# Nanobody mutations against NapD

The target was the bacterial periplasmic nitrate reductase chaperone NapD.

Target sequence: MIVSGVVIETLPGSADVVAARLRAVAQIAVEGSDGDCRLAAIWEGESGEALERFAEDLLAGDEQILGVFPVYVGEDEE

Starting nanobody, numbered sequentially along the chain: EVQLVESGGGLVQAGGSLRLSCVASGIDIRNSILAWYRQPPGNERDWVATILAEFTFLADSVKGRFTVSRDNAKNTLYLQMNSLEPEDTATYYCWDVIRKIWGQGTLVTVSS

Backbone model:
Amino acid sequence: MIVSGVVIETLPGSADVVAARLRAVAQIAVEGSDGDCRLAAIWEGESGEALERFAEDLLAGDEQILGVFPVYVGEDEE
Amino acid sequence: EVQLVESGGGLVQAGGSLRLSCVASGIDIRNSILAWYRQPPGNERDWVATILAEFTFLADSVKGRFTVSRDNAKNTLYLQMNSLEPEDTATYYCWDVIRKIWGQGTLVTVSS
């Protein structure tokens, strides 16, 4: 029901490796990389609470991810 | 109806510059995530740049030569291309990442 544009911060030099791993993760799609420590991605899911859980799981499961920061949130217009 | 219309392509000598425009209608570009892609002849579309809020992201191959920006008053996304190389020859497309809408493209040819 919601779409979020997120900035994902990684360890320096890790952005592209993290992006490659995220291709296997449902609900998120990488849409840009600075080639160093930041990715632009789109997350889609049911709610802001679901995004929070997704972000917590991602941080817990990937030591190269330092943060997941929503910078845009929109609702599905349906 | 949401539409994206690219313009500004053309023939340019290596080392030259072009500025591409993507005019959006049917949406306010402040409420979207916008990107530039390019498709070299005979190849697949490659990501070039993304603008997400005030953050900009550029492919490694164009860093230092290209800049992405937007003008909210004109509802327009820009790609400034400097120090163009023959390898930059492609059709350039504007993409709305949220709505999954492509523009029709503008051709850039860089001659050596």

None of these binders was made or assayed, so all structures and effects on binding are predictions.

## Isoleucine in place of Leu58

With isoleucine in place of the nanobody's Leu58, predicted affinity was essentially unchanged. Both side chains at this CDR2 position only grazed the target's Ser33, which suggests a peripheral role. The starting design remained the running best.

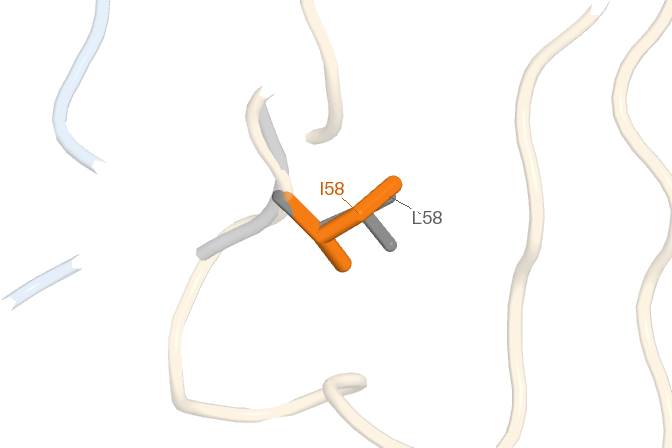
Isoleucine in place of Leu58, with the old side chain gray and the new one orange; target residues, blue in other close-ups, are too distant to appear. Throughout, dashed lines are the polar contacts of just the one model drawn; the description keeps to bonds found in a majority of the models.

## Tyrosine in place of Asn31, leucine in place of Phe57

Tyrosine at 31 and leucine at 57 gave much lower predicted affinity and no reliable docking. In CDR1, Asn31 had made a backbone hydrogen bond to the target's Tyr72. In CDR2, Phe57 had covered the target's Gly32, Ser33, Asp34, Arg38, Leu39 and Ala40. Either mutation could have been responsible.

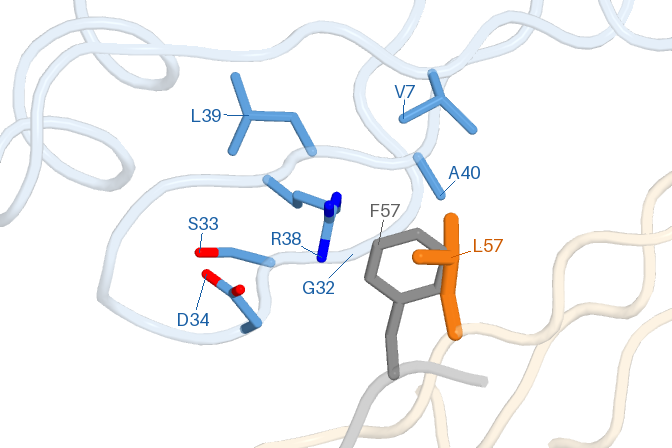
Leucine in place of Phe57, with target Gly32 to Asp34 and Arg38 to Ala40.

## Threonine in place of Leu52

Threonine at CDR2 position 52 lowered predicted affinity sharply, leaving the binding mode uncertain. Leucine had rested on the target's Gly5, Ala40 and Val71, a nonpolar patch that a shorter, polar side chain probably covers poorly.

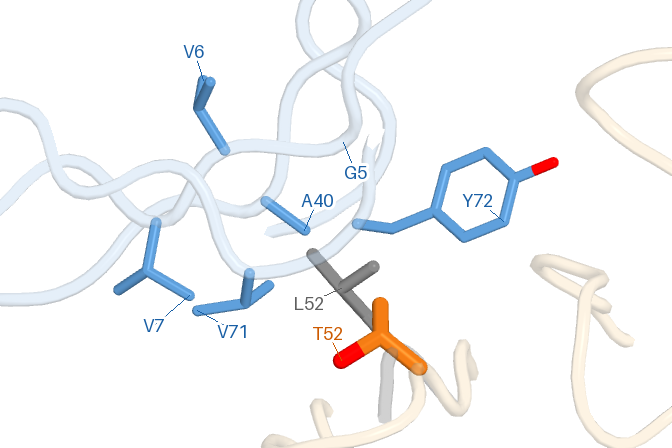
Threonine in place of Leu52, overlaid on the earlier pose near target Gly5, Ala40 and Val71.

## Tryptophan in place of Phe57

With tryptophan at 57, predicted affinity was lower. The nanobody docked differently, setting the new ring against the target's Val3, Ser4, Gly5, Ile42 and Tyr72. The larger side chain may not have fitted the site phenylalanine had occupied.

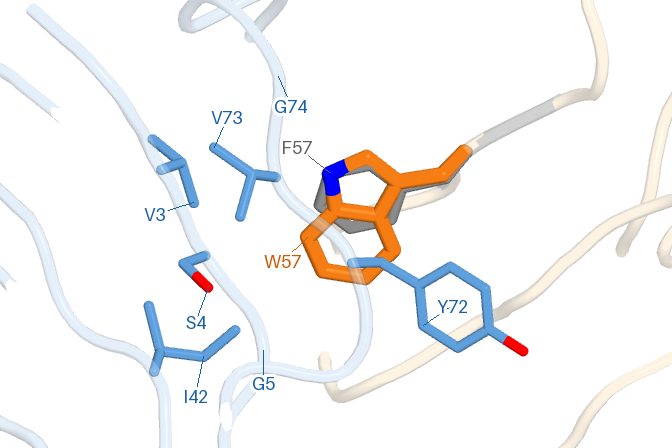
Tryptophan in place of Phe57 near target Val3, Ile42 and Tyr72, with the old binder overlaid on the new pose.

## Tyrosine in place of Phe57, asparagine in place of Leu58

Pairing tyrosine at 57 with asparagine at 58 left predicted affinity far lower, with no dependable model of the complex. Both mutations added polarity, one at a broad contact and one at a marginal one, and this candidate could not separate their effects.

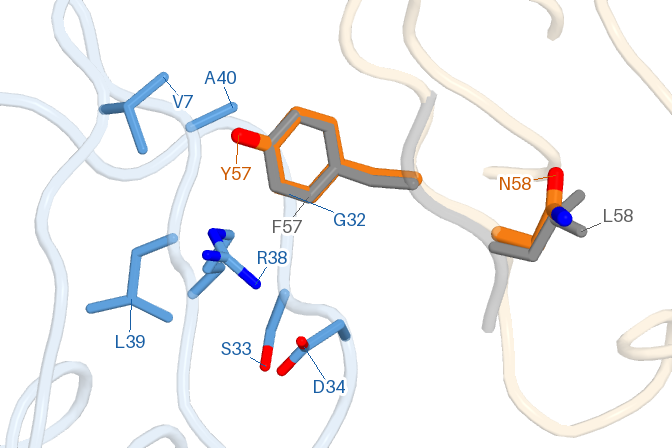
Tyrosine and asparagine in place of Phe57 and Leu58, with target Ser33 and Arg38.

## Valine in place of Phe57

Valine at 57 brought a steep fall in predicted affinity, and the nanobody could not be placed with confidence. A small branched side chain probably cannot span the target from Gly32 to Ala40 as the flat ring did.

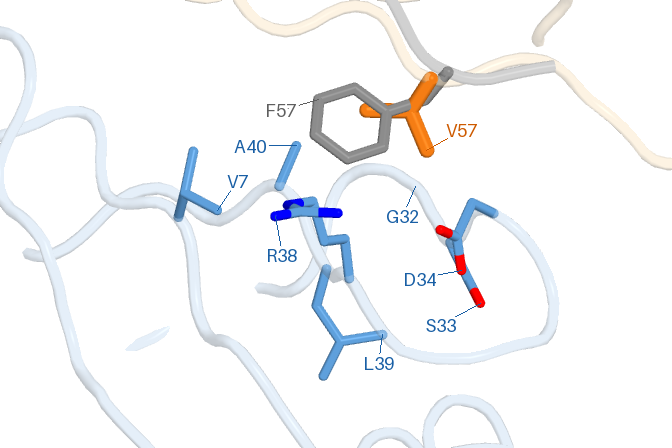
Valine in place of Phe57, with target Gly32, Arg38 and Ala40.

## Glycine in place of Ala53, glutamate in place of Ile98

With glycine at 53 and glutamate at 98, predicted affinity was higher. In CDR3, Ile98 had lain against the target's Val3 and Tyr72. Glutamate kept the Val3 contact, reached Ile42 and hydrogen-bonded to Tyr72, plausibly using its methylenes for packing and its carboxylate as an acceptor. In CDR2, Gly53 only brushed the target's Val71, where alanine had packed.

Elsewhere, the nanobody's Ile33 gained contact with the target's Gly5 and Tyr72, and its Asn31 traded the hydrogen bond to Tyr72 for packing. Framework Trp47 lost a hydrogen bond to the target's Glu31 backbone, while framework Asp60 no longer sat near the target's like-charged Asp16. Neither mutation was tried alone, and both were carried forward in the new running best.

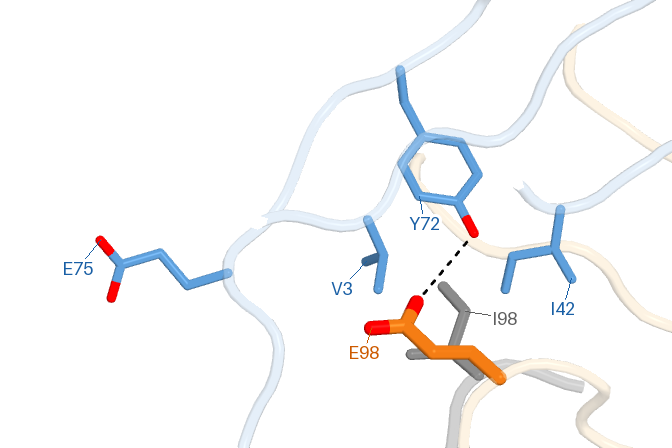
Glutamate in place of Ile98, with target Val3, Ile42, Tyr72 and Glu75.

## Tyrosine in place of Ser32

Tyrosine at CDR1 position 32 left predicted affinity about level with the running best. It packed on the target's Tyr72, which serine had hardly reached, but the nanobody's Asn31 lost that same partner, and its Ile33 exchanged the target's Gly5 for Glu31. Gains and losses may have cancelled, and the mutation was not kept.

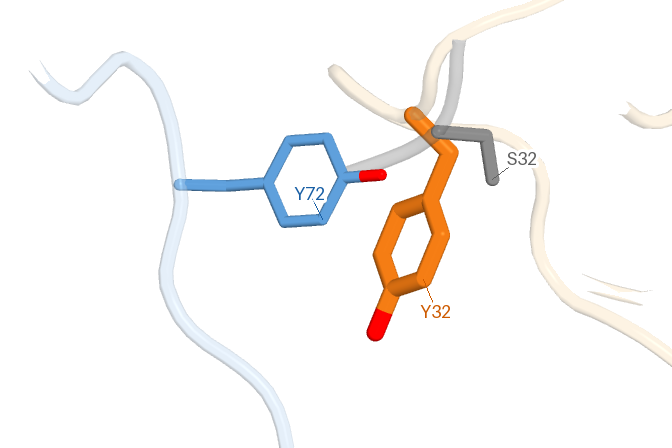
Tyrosine in place of Ser32, with target Tyr72.

## Tyrosine in place of Phe57

When tyrosine alone replaced Phe57, predicted affinity was much lower. The ring touched the same target residues as before, and the nanobody's Val97 even gained the target's Ile42, so the contacts did not explain the drop. One possibility is that the added hydroxyl was poorly accommodated.

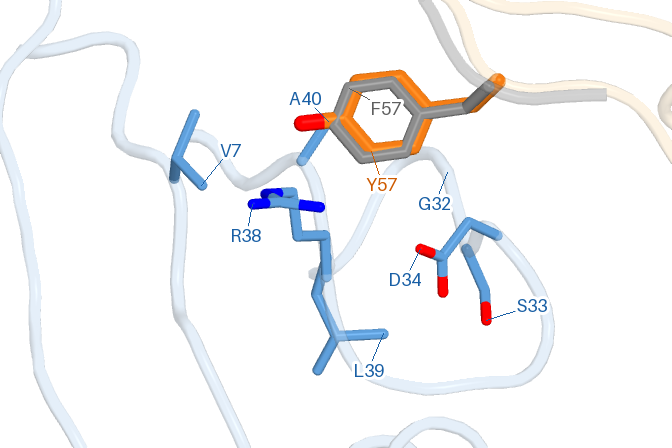
Tyrosine in place of Phe57, with target Gly32, Arg38 and Ala40.

## Tyrosine in place of Val97

Tyrosine at CDR3 position 97 cut predicted affinity heavily, and no convincing complex emerged. Valine had sat against the target's Glu31, where there may be too little room for an aromatic ring.

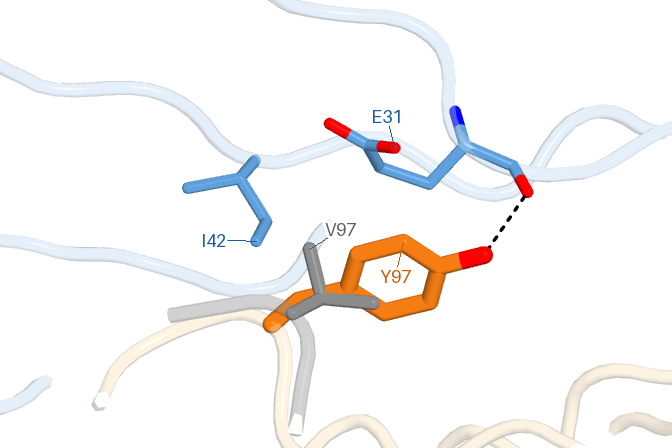
Tyrosine in place of Val97, with target Glu31 and Ile42.

## Lysine in place of Ile33, glutamate in place of Phe55

Lysine at 33 together with glutamate at 55 gave far lower predicted affinity and an unresolved binding mode. Ile33 in CDR1 had contacted the target's Gly5, Ile42 and Tyr72, and Phe55 in CDR2 its Val7, Arg38 and Val71. Burying charge against these largely nonpolar surfaces was probably costly, even with Arg38 nearby, though neither mutation was isolated.

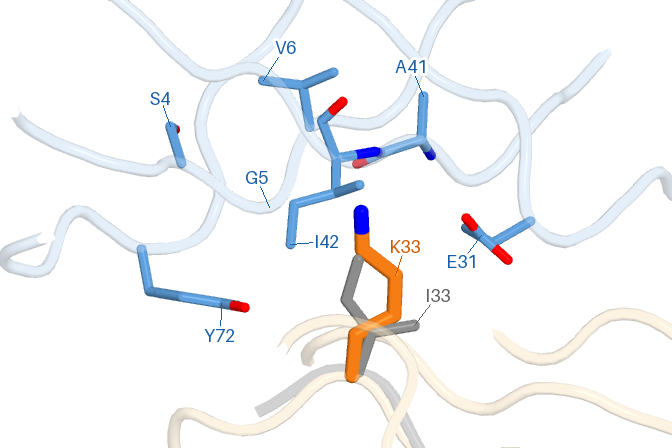
Lysine in place of Ile33, overlaid on the earlier pose near target Gly5, Ile42 and Tyr72.

## Tyrosine in place of Phe57, arginine in place of Leu58

With tyrosine at 57 and arginine at 58, predicted affinity was far below the running best, and the docking was uncertain. Tyrosine alone had already caused a large drop, so little could be learned about a positive charge where leucine had skimmed the target's Ser33.

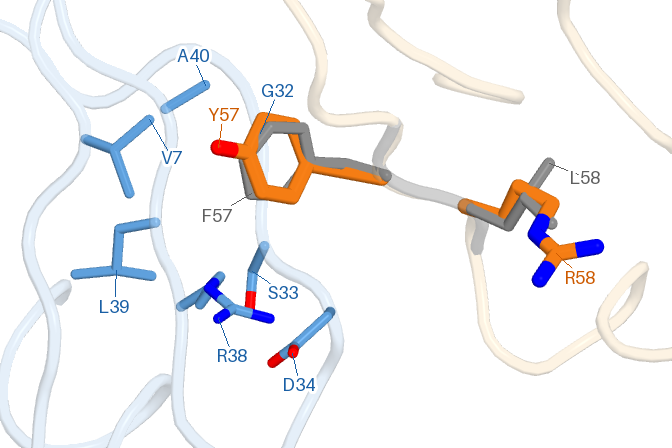
Tyrosine and arginine in place of Phe57 and Leu58, overlaid on the earlier pose near target Ser33 and Arg38.

## Phenylalanine in place of Asn31, arginine in place of Thr50

Phenylalanine at 31 plus arginine at 50 greatly lowered predicted affinity, with no trustworthy pose. Asn31 had packed on the target's Tyr72, and Thr50 in CDR2 had hydrogen-bonded to the backbone of the target's Glu31. Arginine may be too long to reproduce that close bond, but either mutation could account for the result.

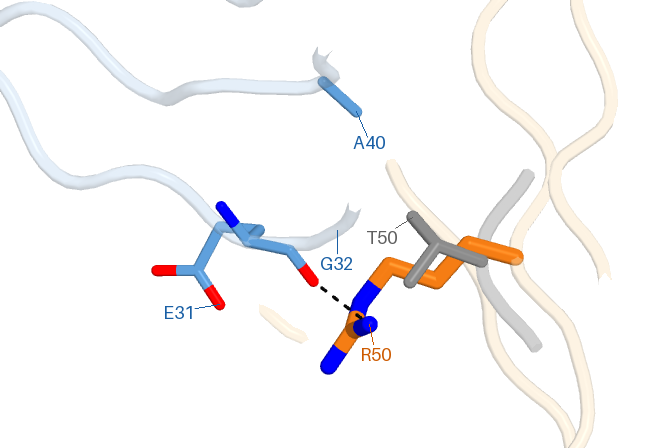
Arginine in place of Thr50, with target Glu31, Gly32 and Ala40.

## Serine in place of Thr50, proline in place of Gly53

Serine at 50 and proline at 53 produced much lower predicted affinity and no well-defined complex. Serine retained a hydroxyl that could bond to the target's Glu31 backbone, but lacked threonine's methyl group. Proline may have distorted CDR2 beside the target's Val71. Their separate contributions were unknown.

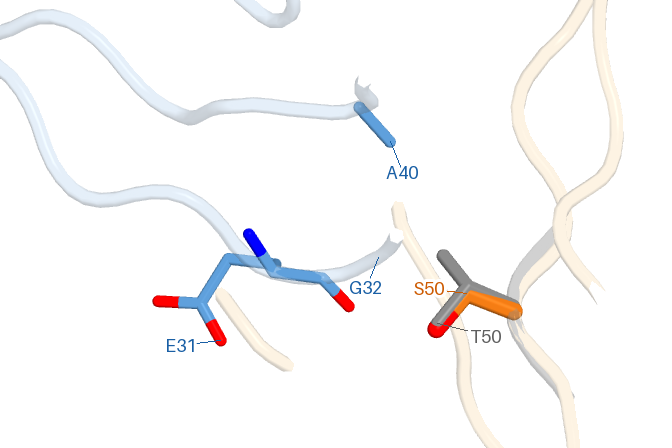
Serine in place of Thr50, overlaid on the earlier pose near target Glu31, Gly32 and Ala40.

## Serine in place of Gly53, tryptophan in place of Phe55

With serine at 53 and tryptophan at 55, predicted affinity fell a long way. Serine, like glycine, scarcely met the target's Val71. Tryptophan kept the target's Val7 and Arg38 but lost Val71, and the nanobody's Ile33 lost the target's Gly5. The pair may have loosened the nonpolar packing.

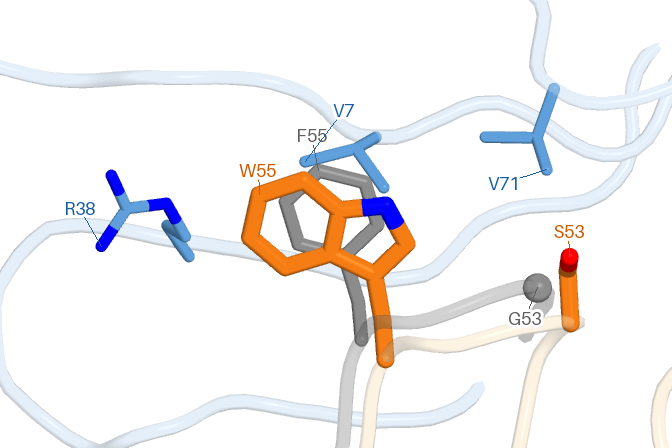
Serine and tryptophan in place of Gly53 and Phe55, with target Val7, Arg38 and Val71.

## Tyrosine in place of Phe57 and Leu58

Tyrosines at both 57 and 58 made predicted affinity much lower. Tyr57 kept phenylalanine's partners, and Tyr58 only grazed the target's Ser33. The result resembled that of Tyr57 alone and was likewise unexplained by the contacts.

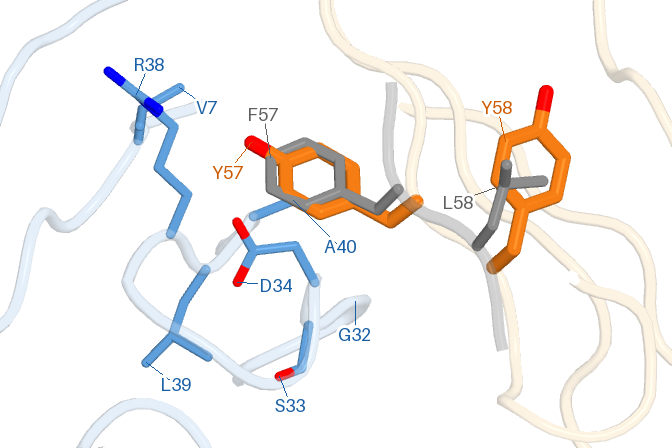
Tyrosines in place of Phe57 and Leu58, with target Ser33, Arg38 and Ala40.

## Phenylalanine in place of Ile33

Phenylalanine at 33 raised predicted affinity. It kept isoleucine's contacts with the target's Gly5, Ile42 and Tyr72 and extended to Glu31, Ala40 and Ala41. The ring probably filled space left open above the small glycine and alanine residues. The nanobody's Val97 also gained packing on the target's Ile42, and its Glu98 on Tyr72, while its Asn31 lost Tyr72. This candidate became the running best.

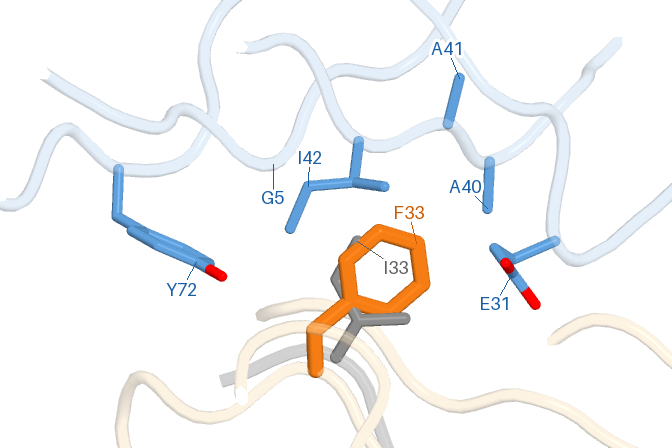
Phenylalanine in place of Ile33, with target Gly5, Glu31, Ala40, Ala41, Ile42 and Tyr72.

## Tyrosine in place of Phe33, valine in place of Phe57

With tyrosine at 33 and valine at 57, predicted affinity was far lower and the nanobody had no settled placement. A hydroxyl might suit the mostly nonpolar site around the target's Ala40 and Ile42 poorly, but valine at 57 had been very costly by itself, so the tyrosine could not be judged.

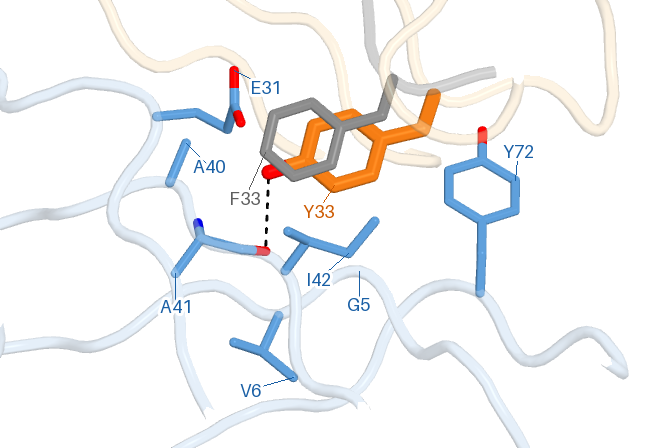
Tyrosine in place of Phe33, with target Gly5, Ala40, Ile42 and Tyr72.

## The overall best and what NapD favors

The best design carried phenylalanine in place of Ile33, glycine in place of Ala53 and glutamate in place of Ile98. Its interface was confidently modelled, and its predicted affinity was far higher than that of the starting nanobody.

Final sequence: EVQLVESGGGLVQAGGSLRLSCVASGIDIRNSFLAWYRQPPGNERDWVATILGEFTFLADSVKGRFTVSRDNAKNTLYLQMNSLEPEDTATYYCWDVERKIWGQGTLVTVSS

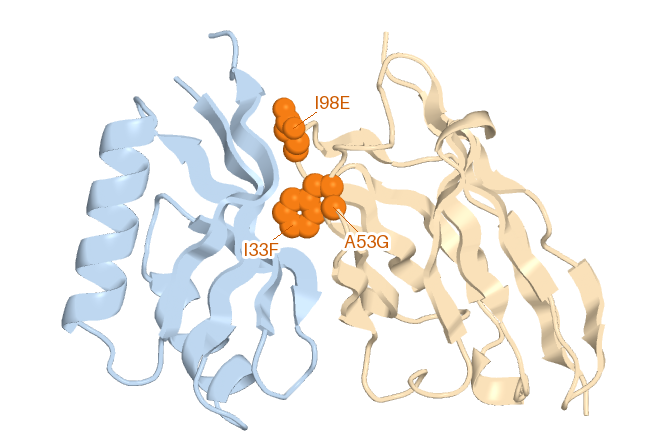
The final complex, with NapD pale blue, the nanobody pale orange and the mutated side chains as orange spheres.

The predictions favored nonpolar, closely fitting side chains across NapD's strands. The nanobody's Phe33 covered the target's Gly5, Ala40 and Ile42, Leu52 lay on Gly5, Ala40 and Val71, and Phe55 met Val7, Arg38 and Val71. Position 57, over the target's Gly32 to Asp34 and Arg38 to Ala40, did best with phenylalanine, as smaller, larger and hydroxylated replacements all lowered predicted affinity.

Around this core, the favored design kept a compact Val97 against the target's Glu31 and Ile42, and hydrogen bonds from Thr50 and Lys63 to the backbone of the target's Glu31 and Asp34. Its Glu98 bonded to the target's Tyr72, although that mutation's benefit was seen only together with Gly53.

Isoleucine at 58 and tyrosine at 32 made little difference. The predictions argued against threonine at 52, tyrosine at 97 and replacing Phe57. Less certainly, because the evidence came from paired mutations, they also disfavored charges at 33 and 55, tryptophan at 55, proline at 53 and replacing Thr50.